# Mutating a nanobody against a ferredoxin family protein

The target is a ferredoxin family protein from Burkholderiales, possibly a single domain of it.

Target sequence: MAYVVTSACINCKHSTCVEVCPTDSFHEGPNMLVIHPEDCIDCAICVPECPERAIFAADEVPPAERESIERNAELADRWPSIMKRSAPMNGYETWRNVGPRWHVLLDYED

The site is mostly loops, including target P30 and N31, A87 to N90, and L106 to E109, with helical T94 and W95 alongside. All structures and outcomes here are computed, and none is measured.

Starting nanobody: DVQLVESGGGLVQPGGSLRLSCAASESIFSKYAMAWYRQGPGEQRELVAVIDSDGIPAYADSVKGRFTISRDNAKNMVYLLMSNLRPEDTAVYYCNRITDAPWGQGTQVTVSS

Predicted starting complex, target first:
């Protein structure tokens, strides 16, 4: 079981987790980051790096965020790798503690 | 002094069209993903569309097929073509880069039947 990014990352994307991943397992969408489950080595180093506490072991994902398991796997195959952190998204602070928000996730057109 | 200017808003009927424009400074625009956001009365500002520096767009589900984001990198402009407008599209629309930068004043879009 890999680690997964939950919807708490949506509209935040602090990307602080990216630089500590030893296998570069993170992939970047328009308003979220995800972890590729096949590249993740279960080291957990990324978990404390997320200011939004968005990252969980797949078997420890809160029930309201169980959708994250399938979402990370699917989206990581379509979204490009990210290896260097950037700045957080505009307005990230207004999304803290909003609760599950998969309904506002964007995906690139192709 | 001003680094972002949104324009093109107005009052339209349901089913109508508007084209929003955003003029941005080089420091806000160059090499960044750009986005349109909107904020209805008493609502949180929400992301409507993103266009990356290579011109690949992404849209919120509520606007897919109706809105088109585009950019002109030579002029530091971002556009939002809005078609088939609905009353729920009524909001102040803001342009910005996707990462931390000051907000402009926005442009009001009102869809009234």
């Amino acid at each position: 079981m890999a680690y997964v990014v939950t919807s708490a990352c949506i509209n935040c994307k602090h990307s602080t987790c990216v630089e500590v991943c030893p296998t570069d397992s993170f992939h970047e969408g328009p308003n979220m980051l995800v972890i590729h489950p096949e590249d993740c080595i279960d080291c957990a180093i990324c978990v404390p790096e997320c200011p939004e506490r968005a990252i969980f072991a797949a078997d420890e994902v809160p029930p309201a965020e169980r959708e994250s398991i399938e979402r990370n796997a699917e989206l990581a195959d379509r979204w490009p790798s990210i290896m260097k952190r950037s700045a957080p998204m505009n307005g990230y602070e207004t999304w803290r503690n909003v609760g599950p928000r998969w309904h506002v996730l964007l995906d690139y057109e192709d | 002094d001003v680094q972002l200017v949104e324009s093109g808003g107005g009052l339209v009927q349901p089913g109508g069209s508007l084209r929003l424009s955003c003029a941005a400074s080089e420091s806000i625009f160059s090499k960044y993903a750009m986005a349109w956001y909107r904020q209805g009365p008493g609502e949180q500002r929400e992301l409507v569309a993103v266009i990356d520096s290579d011109g690949i767009p992404a849209y919120a589900d509520s606007v897919k097929g109706r809105f088109t984001i585009s950019r002109d990198n030579a002029k530091n402009m971002v556009y939002l073509l809005m078609s088939n407008l609905r009353p729920e599209d009524t909001a102040v629309y803001y342009c910005n880069r996707i990462t931390d930068a000051p907000w402009g004043q926005g442009t009001q879009v009102t869809v009234s039947s």

Numbering runs sequentially along each chain and follows no antibody scheme. The nanobody's CDR2 meets target P30 and L106 to E109, while CDR3 gathers around target N90. In its framework, Q44 reaches target T94 and W95, L47 reaches target N31 and L106, and W103 rests on target N90.

Each round mutates the nanobody and compares the result with the parent sequence, the best design so far.

## Round 1

In CDR2, D52 grazes target Y108 and I56 lies against it. What do D52->G and I56->Y do?

The variant ranks far worse, with no reliable binding arrangement. Glycine may loosen the loop, or tyrosine may crowd the target's ring; the pair cannot tell us which.

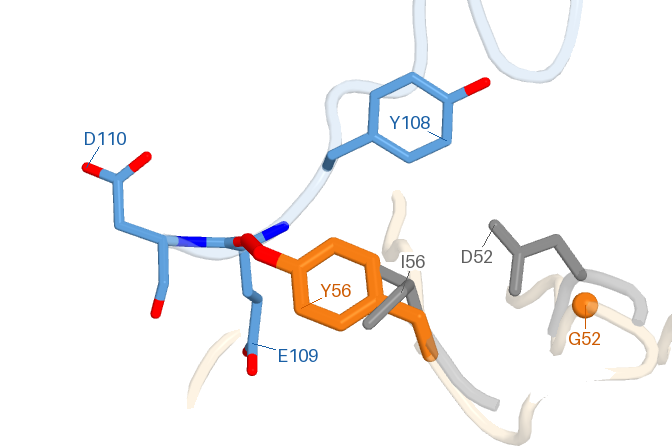
I56->Y and D52->G near target Y108 and E109, with old side chains gray, new ones orange and target residues blue. Dashes in these pictures mark polar contacts in a single prediction; the text goes by what most predictions agree on, which may be fewer bonds.

## Round 2

CDR2's A58 nestles among target P30, L106, D107 and Y108, and CDR3's D100 has a backbone hydrogen bond to target N90. How do A58->S and D100->N fare?

The calculation strongly disfavors them and cannot place the nanobody with confidence. Both are conservative, but serine may bring an unpartnered hydroxyl into a largely nonpolar spot.

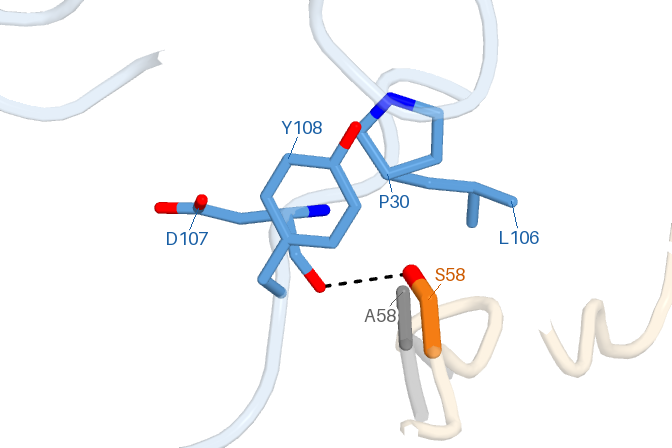
A58->S among target P30, L106, D107 and Y108.

## Round 3

V50 in CDR2 touches target P30 and L106, while A101 in CDR3 hydrogen-bonds through its backbone to target N90. What follows from V50->P and A101->V?

Predicted binding is much weaker, and the complex is uncertain. Proline lacks a backbone NH and could disturb the strand it sits in, though valine's extra bulk may also matter.

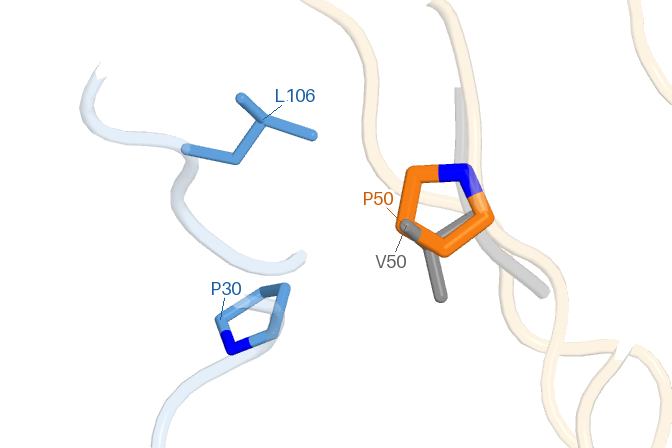
V50->P beside target P30 and L106.

## Round 4

CDR3's I98 leans on target M89 and pairs backbones with target N90, which D100's backbone also bonds. What is the effect of I98->S and D100->H?

It is a large predicted loss, leaving no dependable pose. Serine offers methionine little nonpolar surface, and histidine might reshape the loop.

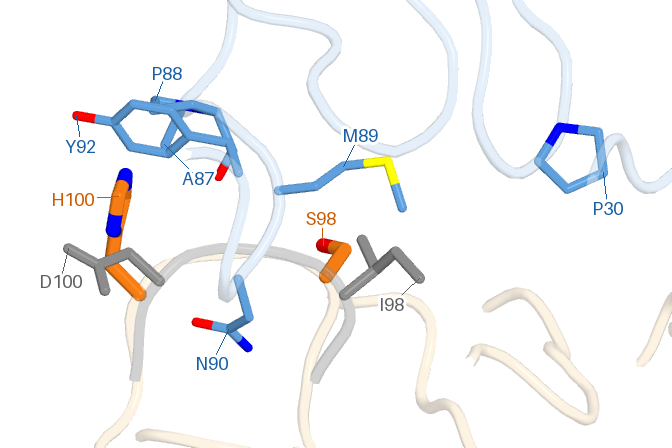
I98->S and D100->H overlaid on the parent's pose, near target M89 and N90.

## Round 5

I56 rests on target Y108, and CDR3's R97 has a backbone hydrogen bond to target N90. How do I56->N and R97->N compare?

This variant ranks better and becomes the parent sequence. N56 only brushes target Y108, and N97 has no lasting target contact. Nanobody D100 loses its bond to target N90, while nanobody N96 gains one. CDR3 may settle more favorably, but the contacts do not clearly explain the gain or assign it to either mutation.

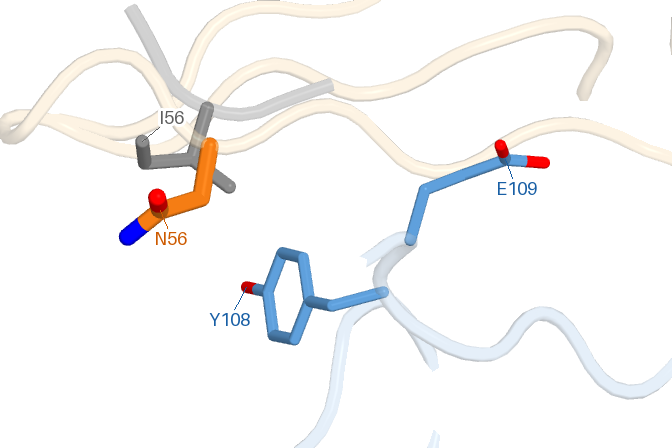
I56->N near target Y108 and E109.

## Round 6

In CDR2, P57 pairs backbones with target E109, and Y59 lies against that glutamate. What happens with P57->T and Y59->E?

The pair underperforms in silico. T57 keeps the backbone bond, but E59 puts a negative charge close to target E109. Repulsion between the carboxylates is a likely cost.

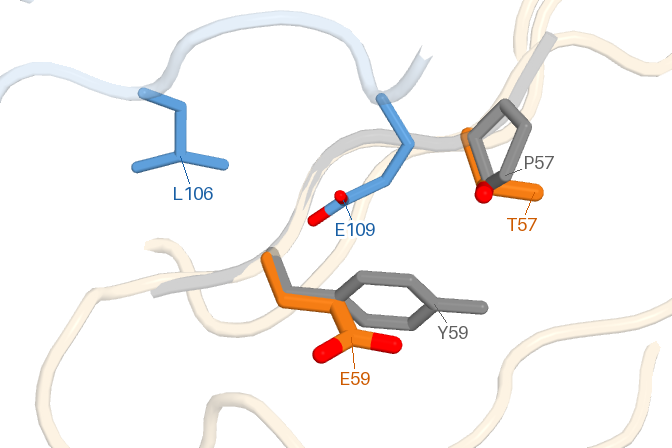
P57->T and Y59->E near target L106 and E109.

## Round 7

N56 skims target Y108, and A58 now contacts target P30, L106 and Y108. Where do N56->S and A58->L rank?

They rank far worse, and no trustworthy complex emerges. Leucine suits nonpolar neighbors chemically, but may not fit where alanine's methyl already meets the target.

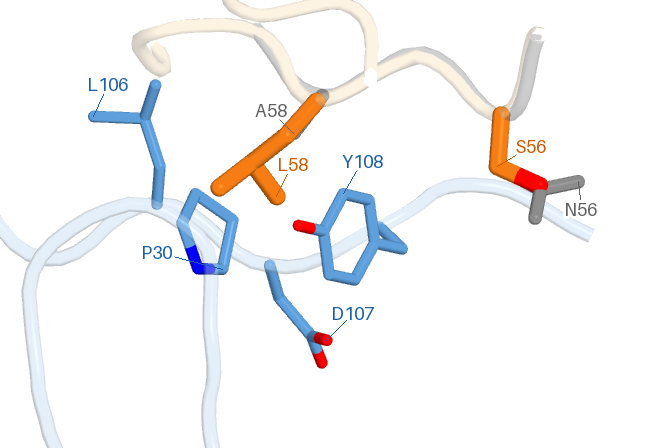
A58->L and N56->S overlaid on the parent's pose, near target P30, L106 and Y108.

## Round 8

In this parent sequence D52 sits against target Y108, which N56 touches lightly. What comes of D52->L and N56->S?

A large predicted loss results, with the nanobody's position unresolved. Aspartate may help shape the CDR2 turn in a way leucine cannot. N56->S also appears in round 7, so it remains a suspect in both.

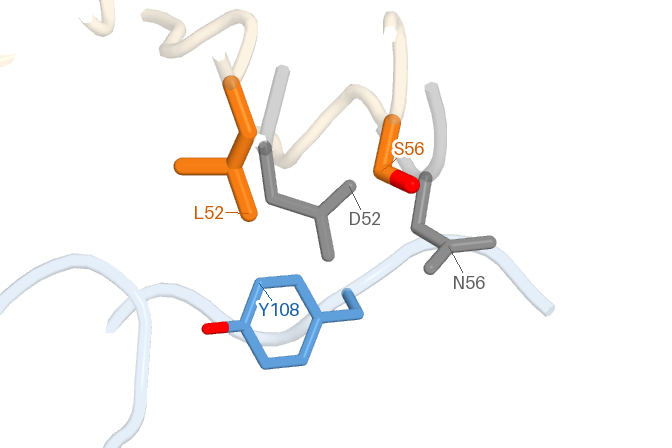
D52->L and N56->S beside target Y108.

## Round 9

A58 contacts target P30, L106 and Y108, and CDR3's T99 rests on target A87. How does the calculation treat A58->W and T99->S?

It strongly disfavors them and finds no convincing pose. Tryptophan probably overfills alanine's space, while serine gives up a methyl that may help cover target A87.

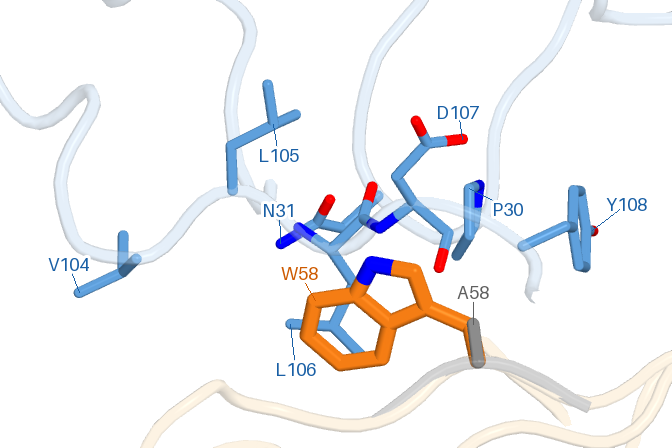
A58->W overlaid on the parent's pose, among target P30, N31 and L106 to Y108.

## Round 10

V50 now touches target P30, and P57 pairs backbones with target E109. What do V50->W and P57->H change?

Predicted binding is weaker. W50 reaches target Y108 as well as P30, and H57 keeps the backbone bond. However, nanobody Q44 loses a hydrogen bond to target T94, L47 leaves target N31, and A58 leaves target Y108. The large ring may gain its contact by shifting the whole nanobody.

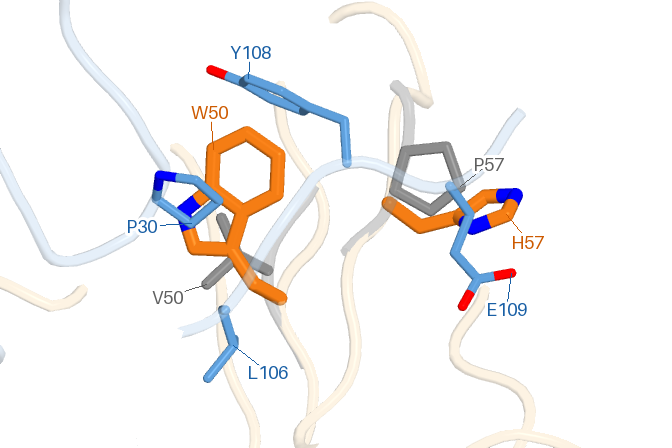
V50->W and P57->H near target P30, Y108 and E109.

## Round 11

A58 sits among target P30, L106 and Y108, with Y59 against target E109. What is the result of A58->E and Y59->F?

The variant underperforms badly in silico and has no reliable pose. Burying a carboxylate near the target's acidic D107 and E109 is plausibly costly, though the lost tyrosine hydroxyl could contribute.

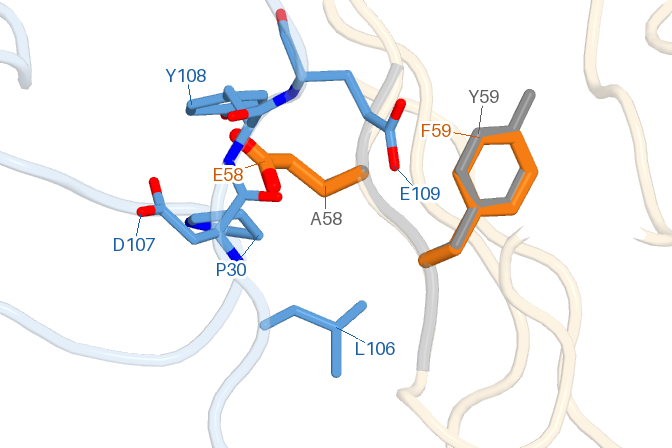
A58->E and Y59->F overlaid on the parent's pose, near target P30 and L106 to E109.

## Round 12

P57 bonds to the backbone of target E109, and A58 meets target P30, L106 and Y108. How do P57->F and A58->M fare?

They rank far worse, with the binding arrangement uncertain. Even flexible methionine may be too long for position 58, although phenylalanine's effect cannot be separated.

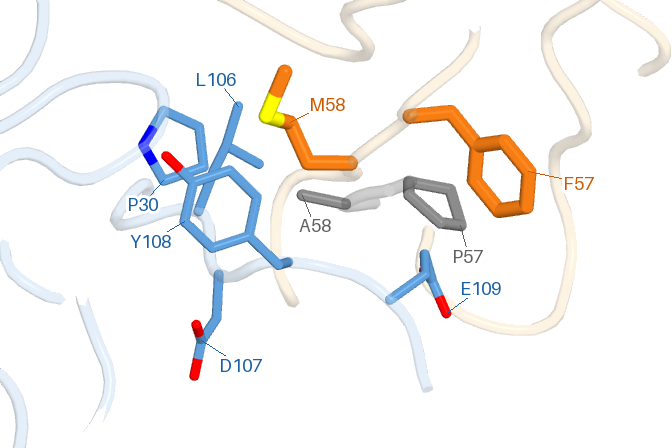
A58->M and P57->F near target P30 and L106 to E109.

## Round 13

With A58 against target P30, L106 and Y108, and T99 against target A87, what do A58->E and T99->F bring?

They bring a large predicted loss and no credible complex. Glutamate at 58 has now fared poorly with different partners, which points toward it without clearing phenylalanine at 99.

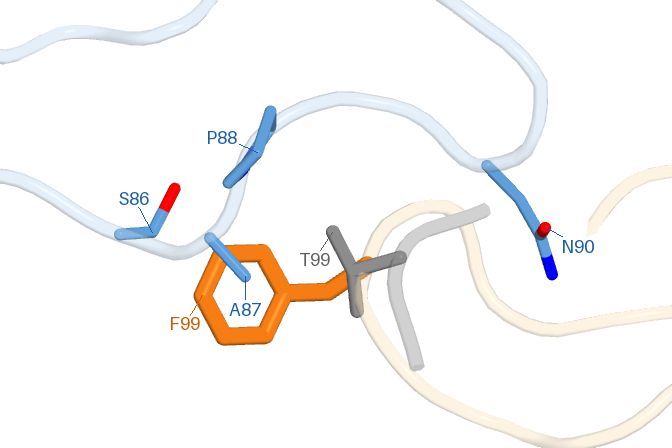
T99->F overlaid on the parent's pose, near target A87, P88 and N90.

## Round 14

D52 contacts target Y108, while I98 touches target M89 and pairs backbones with target N90. How do D52->E and I98->V compare?

The calculation disfavors them. Yet E52 adds a hydrogen bond to target Y108, and V98 keeps isoleucine's contacts. Nanobody Y59 also gains a backbone bond with target D107, and A60 reaches target L106. The contacts do not explain this loss: a longer list of them need not mean stronger predicted binding.

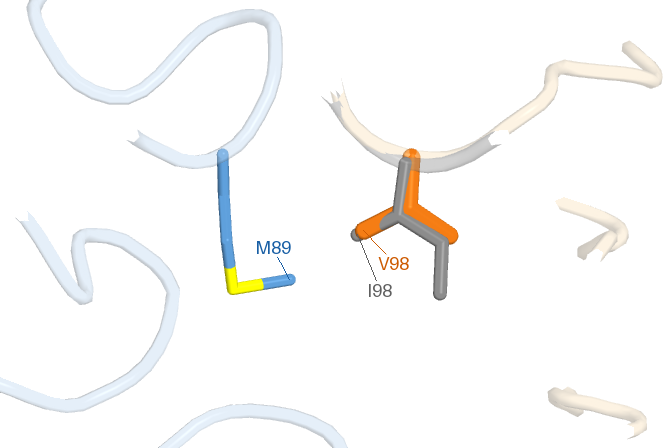
I98->V beside target M89.

## Round 15

D52 lies against target Y108, and Y59 against target E109. What happens with D52->L and Y59->F?

Predicted binding is far weaker, and the nanobody cannot be placed reliably. Both mutations remove polar groups that may support the loop or suit its acidic surroundings. Each appears in an earlier large loss, but neither is tested alone.

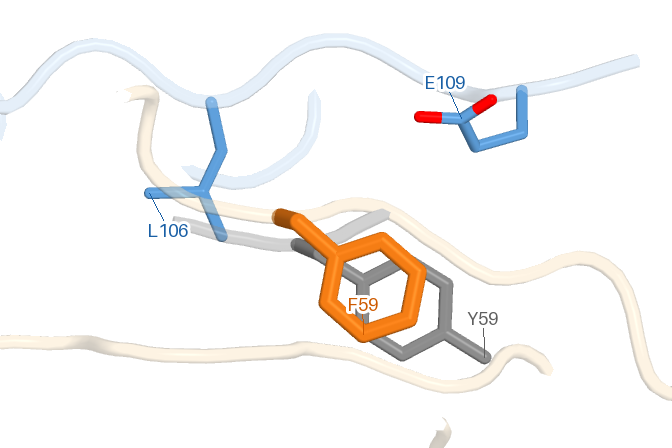
Y59->F near target L106 and E109.

## Round 16

V50 touches target P30, and Y59 rests on target E109. Where do V50->I and Y59->Q rank?

They rank worse. I50 adds contact with target L106 and Q59 hydrogen-bonds to target E109, but nanobody A101 loses its backbone bond to target N90. The new interactions may not repay that loss and the removal of tyrosine's broad face.

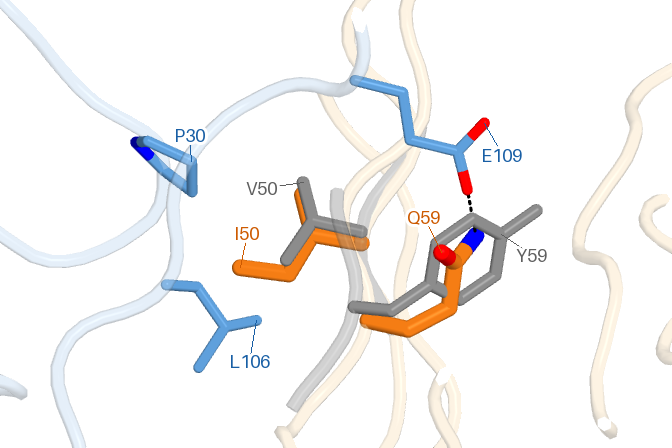
V50->I and Y59->Q near target P30, L106 and E109.

## Round 17

N56 grazes target Y108, and P57 pairs backbones with target E109. What do N56->R and P57->T do?

The variant outperforms in silico and becomes the parent sequence. R56 lies against target Y108, and its positive charge may suit the nearby acidic residues. T57 keeps the backbone bond and adds another hydrogen bond to target E109. Threonine's presence here suggests that Y59->E drives the loss in round 6, but neither mutation in this round can take sole credit.

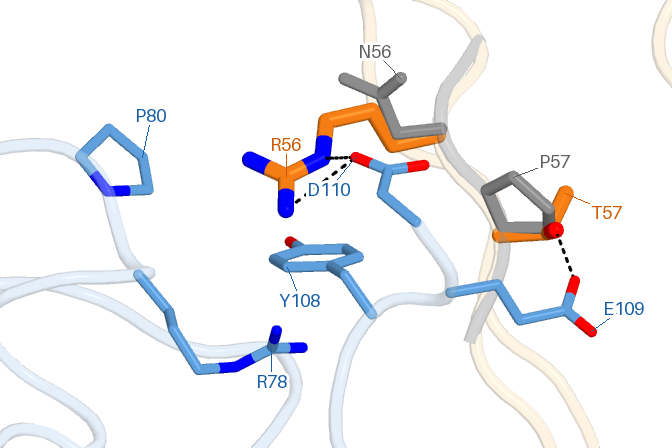
P57->T and N56->R near target Y108, E109 and D110.

## Round 18

D52 now only brushes target Y108, while R56 rests on it. What follows from D52->S and R56->F?

The result is a predicted loss, so the parent sequence stays. Both S52 and F56 contact target Y108, so touching that ring is apparently not enough. Arginine's charge or aspartate's role in the loop may be what is missing.

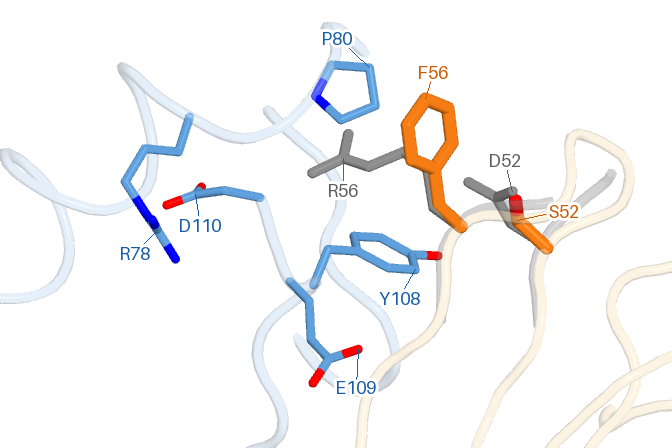
R56->F and D52->S near target Y108, E109 and D110.

## The resulting design

The best design is that of round 17, carrying I56->R, P57->T and R97->N relative to the start. It ranks far better than the starting nanobody, and its predicted interface is moderately confident.

Final sequence: DVQLVESGGGLVQPGGSLRLSCAASESIFSKYAMAWYRQGPGEQRELVAVIDSDGRTAYADSVKGRFTISRDNAKNMVYLLMSNLRPEDTAVYYCNNITDAPWGQGTQVTVSS

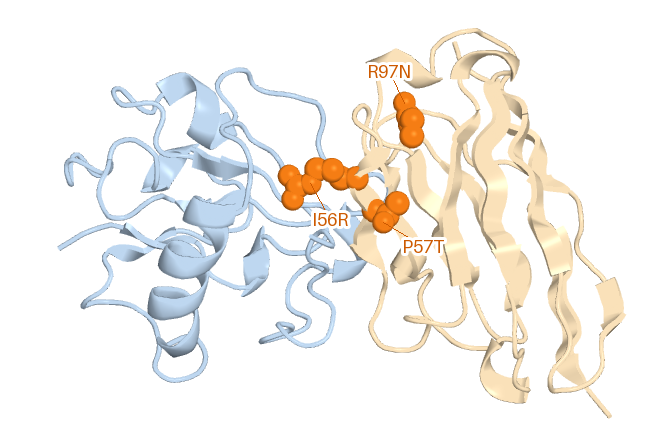
The whole final complex, with the target pale blue, the nanobody pale orange and side chains differing from the start as orange spheres.

## What this target wants

Mutations always come in pairs here, so preferences at single positions are inferences.

Along target L106 to E109, the predictions favor a close-fitting CDR2. Keep a small nonpolar residue at 58: every variant replacing alanine ranks far worse. Valine at 50 covers target P30 without much bulk. Arginine at 56 against target Y108 is favored together with threonine at 57, which offers target E109 both backbone pairing and a further hydrogen bond. Tyrosine at 59 and aspartate at 52 are best retained, as no variant changing either ranks better.

Target N90 anchors CDR3 through hydrogen bonds from nanobody N96, the backbones of I98 and A101, and framework W103. The predictions favor keeping nonpolar I98 against target M89 and compact T99 against target A87, with asparagine at 97 despite its lack of steady contact. Framework Q44 bonds to target T94 and touches W95, and L47 covers target N31 and L106, though alternatives there are untested.

The predictions disfavor bulk or proline at 50, bulk or polarity at 58, and negative charge close to target E109. They also caution against adding a local contact at the expense of those elsewhere in the interface.